The target is copper resistance protein CopC from Alphaproteobacteria.

Target sequence: MNHFLKLLTLVSFGTAVFSQALAHSDIEMTIPDNEAILEEVPETITIHMISKVRLTKVEMQYEDHPIVKIDISEYKKFQKEFTLTIETMGAGIYGIFWRALGQDGHPMNGSFTFTVIE

Starting nanobody, numbered sequentially along the chain: QVQLVESGGGSVQAGGSLRLSCAASGKISVLYKVGWFRQAPGKEREGVAALFVASGRTYYADSVKGRFTVSLDNAKNTVYLQMNSLKPEDTALYYCAAARWQFGATGLDAPYEYWGQGTQVTVSA

All structures and binding changes described here are a computational model's predictions, not observations.

## Trial 1: A105P

Is the A105P variant predicted to retain less affinity than the current lead, the starting nanobody? Yes, it retains less, and the change is dropped.

The backbone of A105, in the binder's CDR3, hydrogen-bonds to target Q61. Proline only grazes Q61, and the binder shifts, bringing its T106 against target D64. Proline has no amide hydrogen and restricts the backbone, either of which could explain the lost bond.

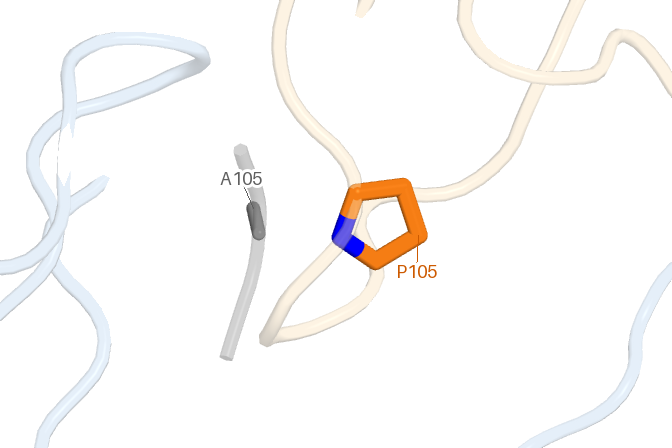
A105P, with the old binder laid onto the new pose, shows the old side chain in gray and the new in orange; target residues, blue in these close-ups, are too distant to appear. Dashes in these pictures mark polar contacts in a single prediction; the description keeps to bonds found in a majority of the models.

## Trial 2: K27F/A105N/G107Y

Does K27F/A105N/G107Y bring about stronger predicted binding than the current lead's? No, binding weakens sharply, and the lead stays.

The variant has no reliable placement on the target. In the lead, K27 in CDR1 makes no lasting contact, A105 bonds to target Q61, and G107 in CDR3 brushes target D64. Tyrosine may be too bulky for the glycine's place, but the three effects cannot be separated.

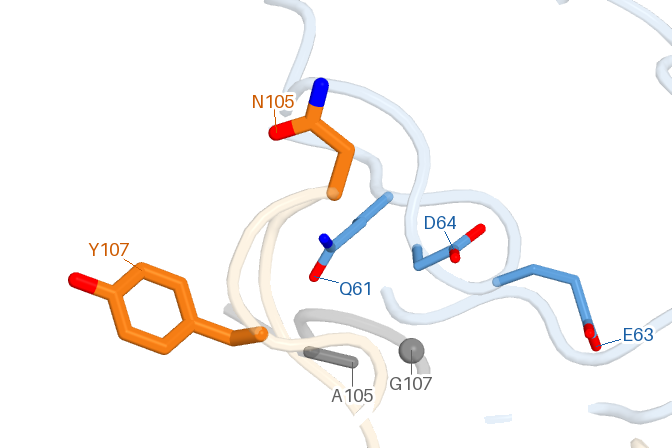
A105N and G107Y, laid onto the earlier pose, appear with target Q61, E63 and D64.

## Trial 3: F103P

Might the F103P variant be expected to bind more poorly? Yes, far poorer binding is expected, so F103 stays.

This CDR3 ring lies across target strand residues E59, Q61, G95 and F97, and against I67. With proline, the model cannot dock the binder convincingly. Target G95, lacking a side chain, probably leaves room for a broad ring that proline cannot replace.

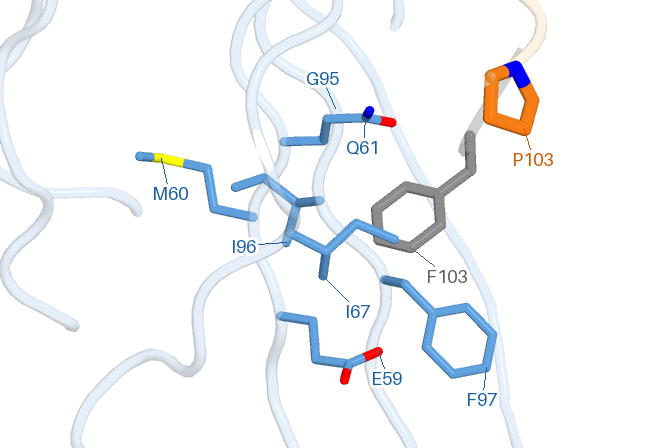
F103P, laid onto the earlier pose, appears with target residues including Q61, G95 and F97.

## Trial 4: S29N/Y32L/F103I

What does S29N/Y32L/F103I do to the computed strength of the complex? It weakens it greatly, and the changes are discarded.

No dependable pose emerges. In the lead's CDR1, S29 has no regular contact, while Y32 rests on target E63 and I93. Replacing both Y32 and F103 removes flat aromatic surfaces. The result suggests that hydrophobicity alone may not suffice at 103, although F103I is not isolated here.

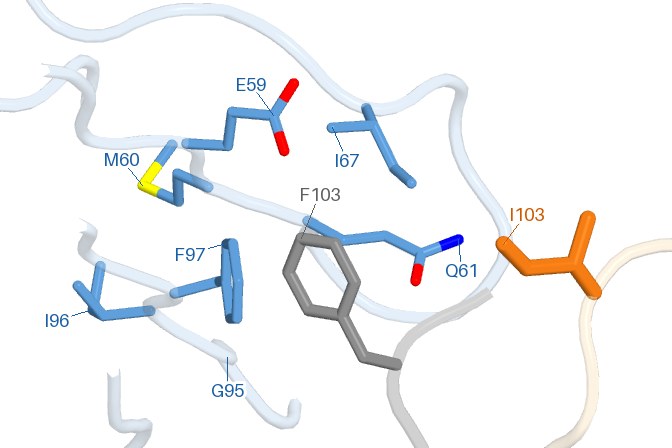
F103I, laid onto the earlier pose, appears with target residues including I67, G95 and F97.

## Trial 5: W101I

What is the predicted net effect on binding when the current lead takes on W101I? A large net loss, so W101 is retained.

In CDR3, W101 covers target Q61, I93, G95 and T113 and hydrogen-bonds to the backbone of target E63. The isoleucine variant finds no trustworthy pose. Its smaller side chain has neither the indole's breadth nor its hydrogen-bond donor, and both may matter.

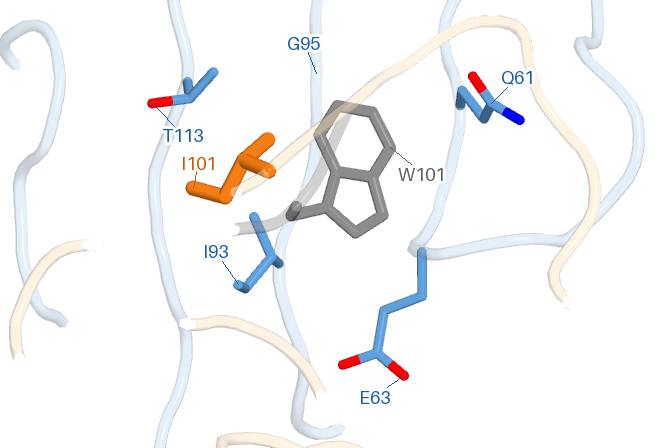
W101I appears with target Q61, E63, I93, G95 and T113.

## Trial 6: R57N

Does the R57N variant retain less predicted affinity than the current lead? No, it retains about the same, and the lead is unchanged.

R57 in CDR2 forms salt bridges with target E63 and D64, whereas asparagine just skims target Y62 and E63. The binder shifts, however: its Y32 packs against and hydrogen-bonds to D64, and its K33 forms a salt bridge there. These contacts plausibly compensate.

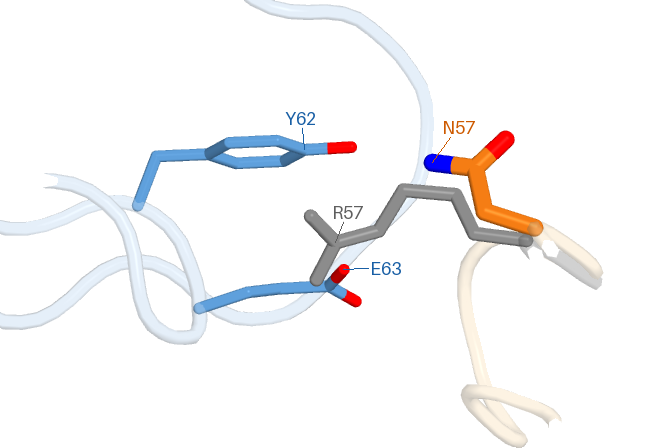
R57N, with the old binder laid onto the new pose, appears with target Y62 and E63.

## Trial 7: V30I/W101L/G107S

Does V30I/W101L/G107S bring about stronger modelled binding? No, binding weakens severely, and none of the changes is kept.

The model settles on no credible complex. V30 in CDR1 has no consistent contact in the lead, and G107 only grazes target D64. Given trial 5, the likeliest cause is losing W101 from target I93 and G95, though the other changes may contribute.

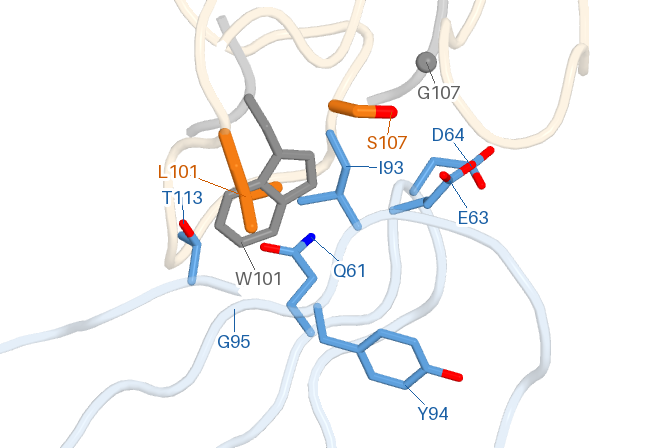
W101L and G107S appear with target residues including Q61, D64, I93 and G95.

## Trial 8: S29A/R57N/G104R

Might the S29A/R57N/G104R variant be expected to bind more poorly? Yes, poorer binding is expected, and the lead stands.

In a shifted pose, A29 brushes target H3 and L7, while N57 gives up the salt bridges and grazes target Y62. R104 in CDR3 keeps glycine's backbone bond to target Q61, adds a salt bridge with target E59, and packs against target I67 and F97. However, it approaches the target's positively charged R99, and binder F103 loses contact with E59. Since R57N alone is about neutral, repulsion or crowding at 104 is a reasonable, unproven explanation.

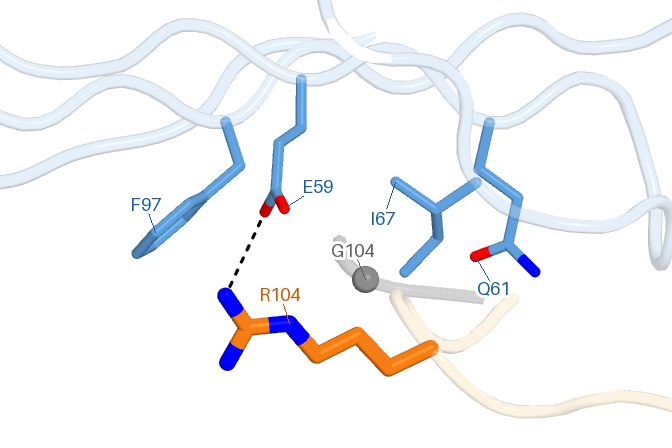
G104R, with the old binder laid onto the new pose, appears with target E59, Q61, I67 and F97.

## Trial 9: K27E/R57E/G107E

What does K27E/R57E/G107E do to the predicted strength of the complex? It weakens it drastically, so the changes are set aside.

The binder can no longer be placed with confidence. In the lead, K27 has no stable contact, but R57 pairs with target E63 and D64, and G107 lies beside D64. Glutamates would probably be repelled by this acidic loop, though no single change can be blamed.

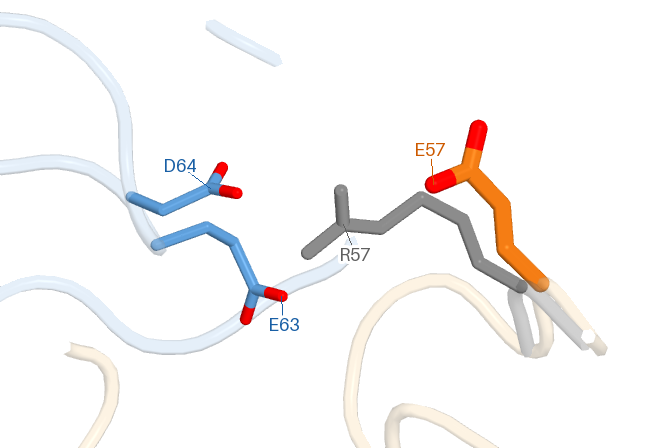
R57E, laid onto the earlier pose, appears with target E63 and D64.

## Trial 10: V30T

What is the net effect on computed binding of introducing V30T? Essentially none, and V30 remains.

The pose shifts, but neither valine nor the similarly shaped, more polar threonine makes lasting contact with the target. The new hydroxyl apparently has little to gain or disturb.

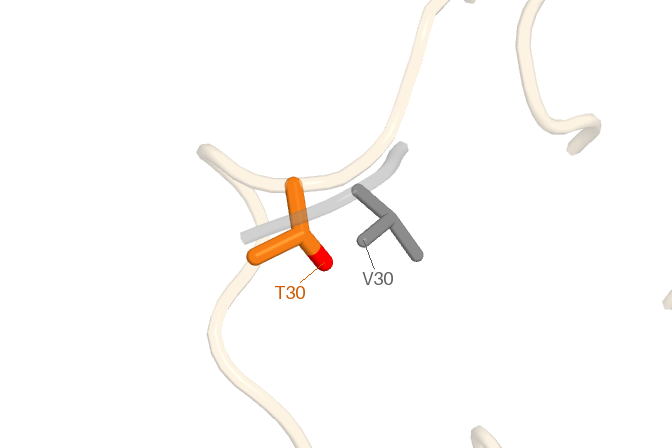
V30T is shown with the old binder laid onto the new pose and no target residue near enough to draw.

## Trial 11: L31S

Is the L31S variant predicted to retain less affinity than the current lead? No, it holds more and becomes the new lead.

L31 in CDR1 has no persistent contact. Serine lightly touches target I93 and T115, and binder R57 gains a hydrogen bond to target Y62. Neighbouring binder V30 now rests on target I37, T115 and I117, so the smaller side chain may let CDR1 settle closer.

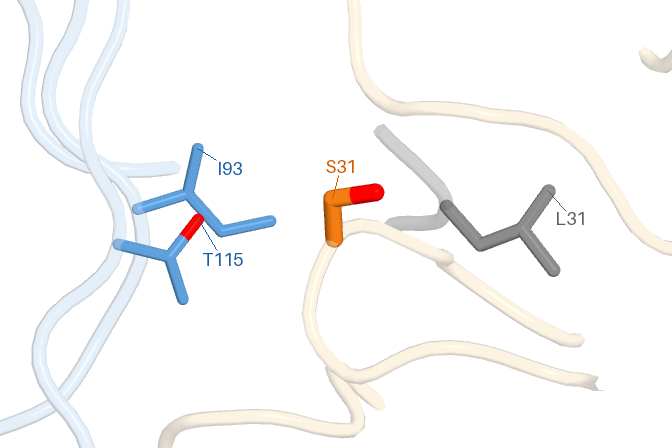
L31S appears with target I93 and T115.

## Trial 12: V30P

Does V30P bring about stronger predicted binding than the current lead's? Yes, stronger binding results, and V30P joins L31S in the lead.

Proline keeps valine's packing against target I37 and I117 but loses T115. Elsewhere, target D64 gains a salt bridge from binder K33 and hydrogen bonds from binder W101 and the G107 backbone. The nonpolar ring suits the isoleucines, and its rigidity may steady the binder in a pose that engages D64.

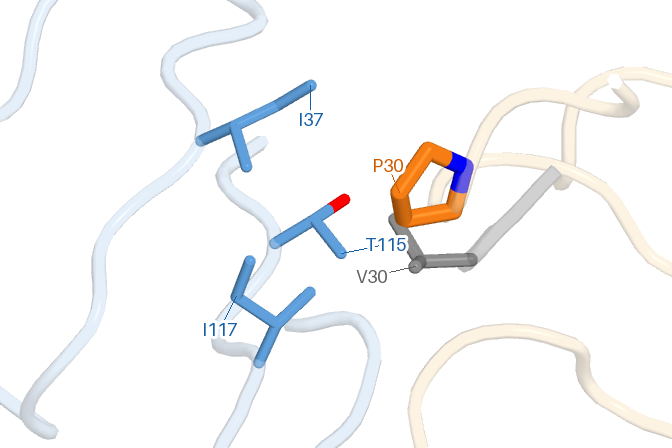
V30P appears with target I37, T115 and I117.

## Trial 13: R100K

Might the R100K variant be expected to bind more poorly? No; binding should be similar, and the lead keeps R100.

R100 in CDR3 lies against target E35. Lysine does too, and adds a salt bridge. Both are long and positively charged, which may make them interchangeable beside this glutamate.

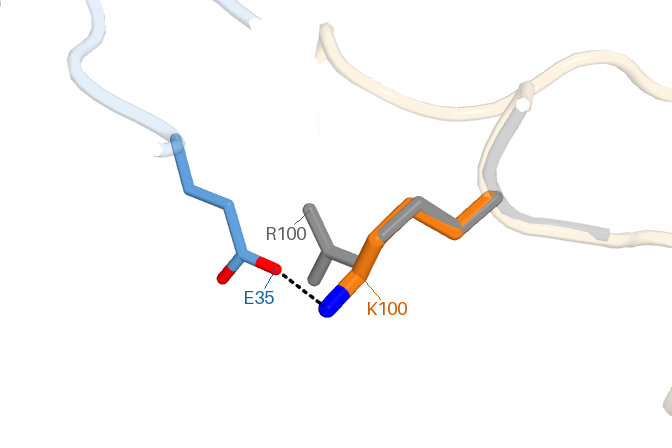
R100K appears with target E35.

## Trial 14: S31T/R57S/D109N

What does S31T/R57S/D109N do to the modelled strength of the complex? Nothing notable, so the changes are not adopted.

In the current lead, S31 hydrogen-bonds to target T115; threonine instead packs against target I37. R57 rests on and hydrogen-bonds to target Y62, while serine bonds to target E63. Position 109 in CDR3 has no steady partner either way. The exchanges may roughly cancel.

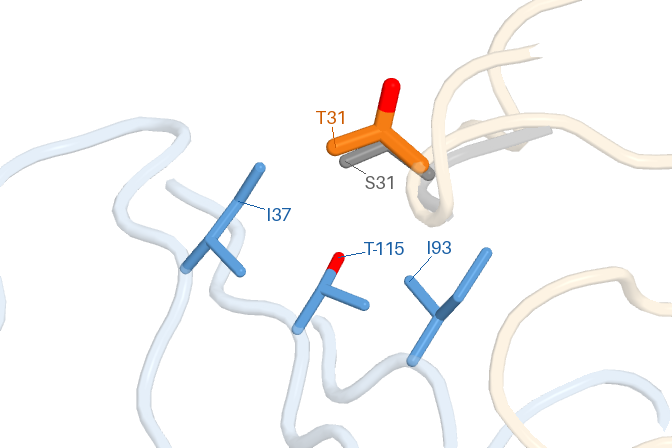
S31T appears with target I37, I93 and T115.

## Trial 15: G107A

What is the expected net effect on binding when the current lead acquires G107A? A net loss, so glycine stays.

Alanine preserves the backbone hydrogen bond to target D64 and adds packing there. Yet D64 loses its salt bridge with binder K33 and its hydrogen bond with binder W101. Even a methyl group seems enough to disturb this arrangement.

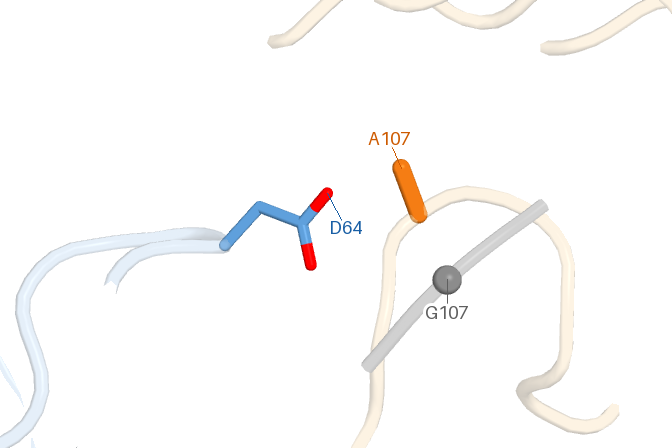
G107A appears with target D64.

## Trial 16: R57S/A105Y/Y112W

Does the R57S/A105Y/Y112W variant retain less predicted affinity than the current lead? No, it holds more, and all three changes are carried forward.

S57 gives up arginine's contacts with target Y62 and only brushes target E63. In this lead A105 merely grazes target D64, whereas Y105 restores the backbone hydrogen bond to target Q61. Neither residue at 112, in CDR3, makes steady contact, and binder W101 loses its bond to D64. The Q61 bond may help, but the contacts do not fully explain the gain, and no change is isolated.

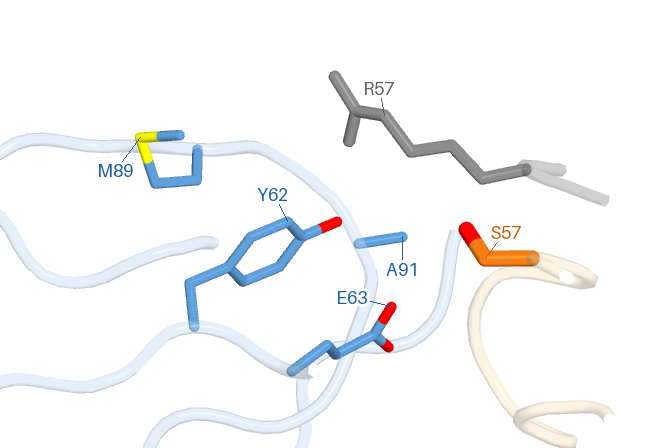
R57S appears with target Y62, E63, M89 and A91.

## What the predictions favor

The best design overall carries V30P/L31S/R57S/A105Y/Y112W. It is predicted to bind far better than the starting nanobody, with a confidently modelled interface.

Final sequence: QVQLVESGGGSVQAGGSLRLSCAASGKISPSYKVGWFRQAPGKEREGVAALFVASGSTYYADSVKGRFTVSLDNAKNTVYLQMNSLKPEDTALYYCAAARWQFGYTGLDAPWEYWGQGTQVTVSA

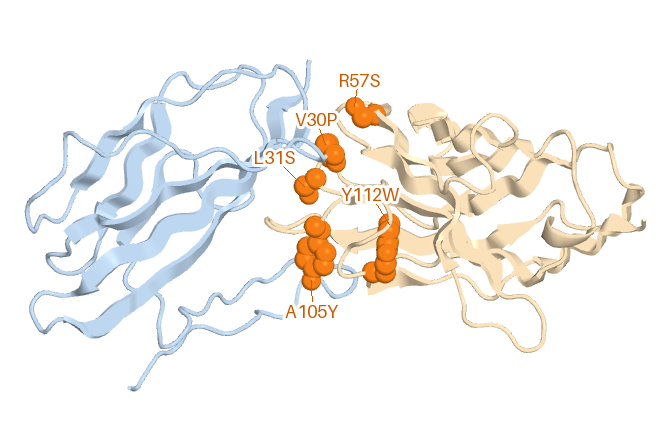
The final complex shows the target in pale blue, the binder in pale orange, and side chains that differ from the start as orange spheres.

The predictions favor large aromatic residues at binder positions 101 and 103, covering the target's strands around Q61, I93, G95 and F97. Beside them, the backbones of binder G104 and Y105 hydrogen-bond to target Q61. In CDR1, a small polar residue at 31 and proline at 30 suit the surface around target I37, T115 and I117.

The target's acidic residues call for positive or hydrogen-bonding partners: binder K33 and the G107 backbone at D64, binder S55 at E63, and arginine or lysine at binder position 100 beside E35. Position 57 tolerates a neutral polar residue.

The predictions argue against replacing binder W101 or F103 with aliphatic residues, placing proline at 105, or adding a side chain at 107. Less certainly, because these changes came in combinations, they discourage arginine at 104 and negative charge facing target E63 and D64.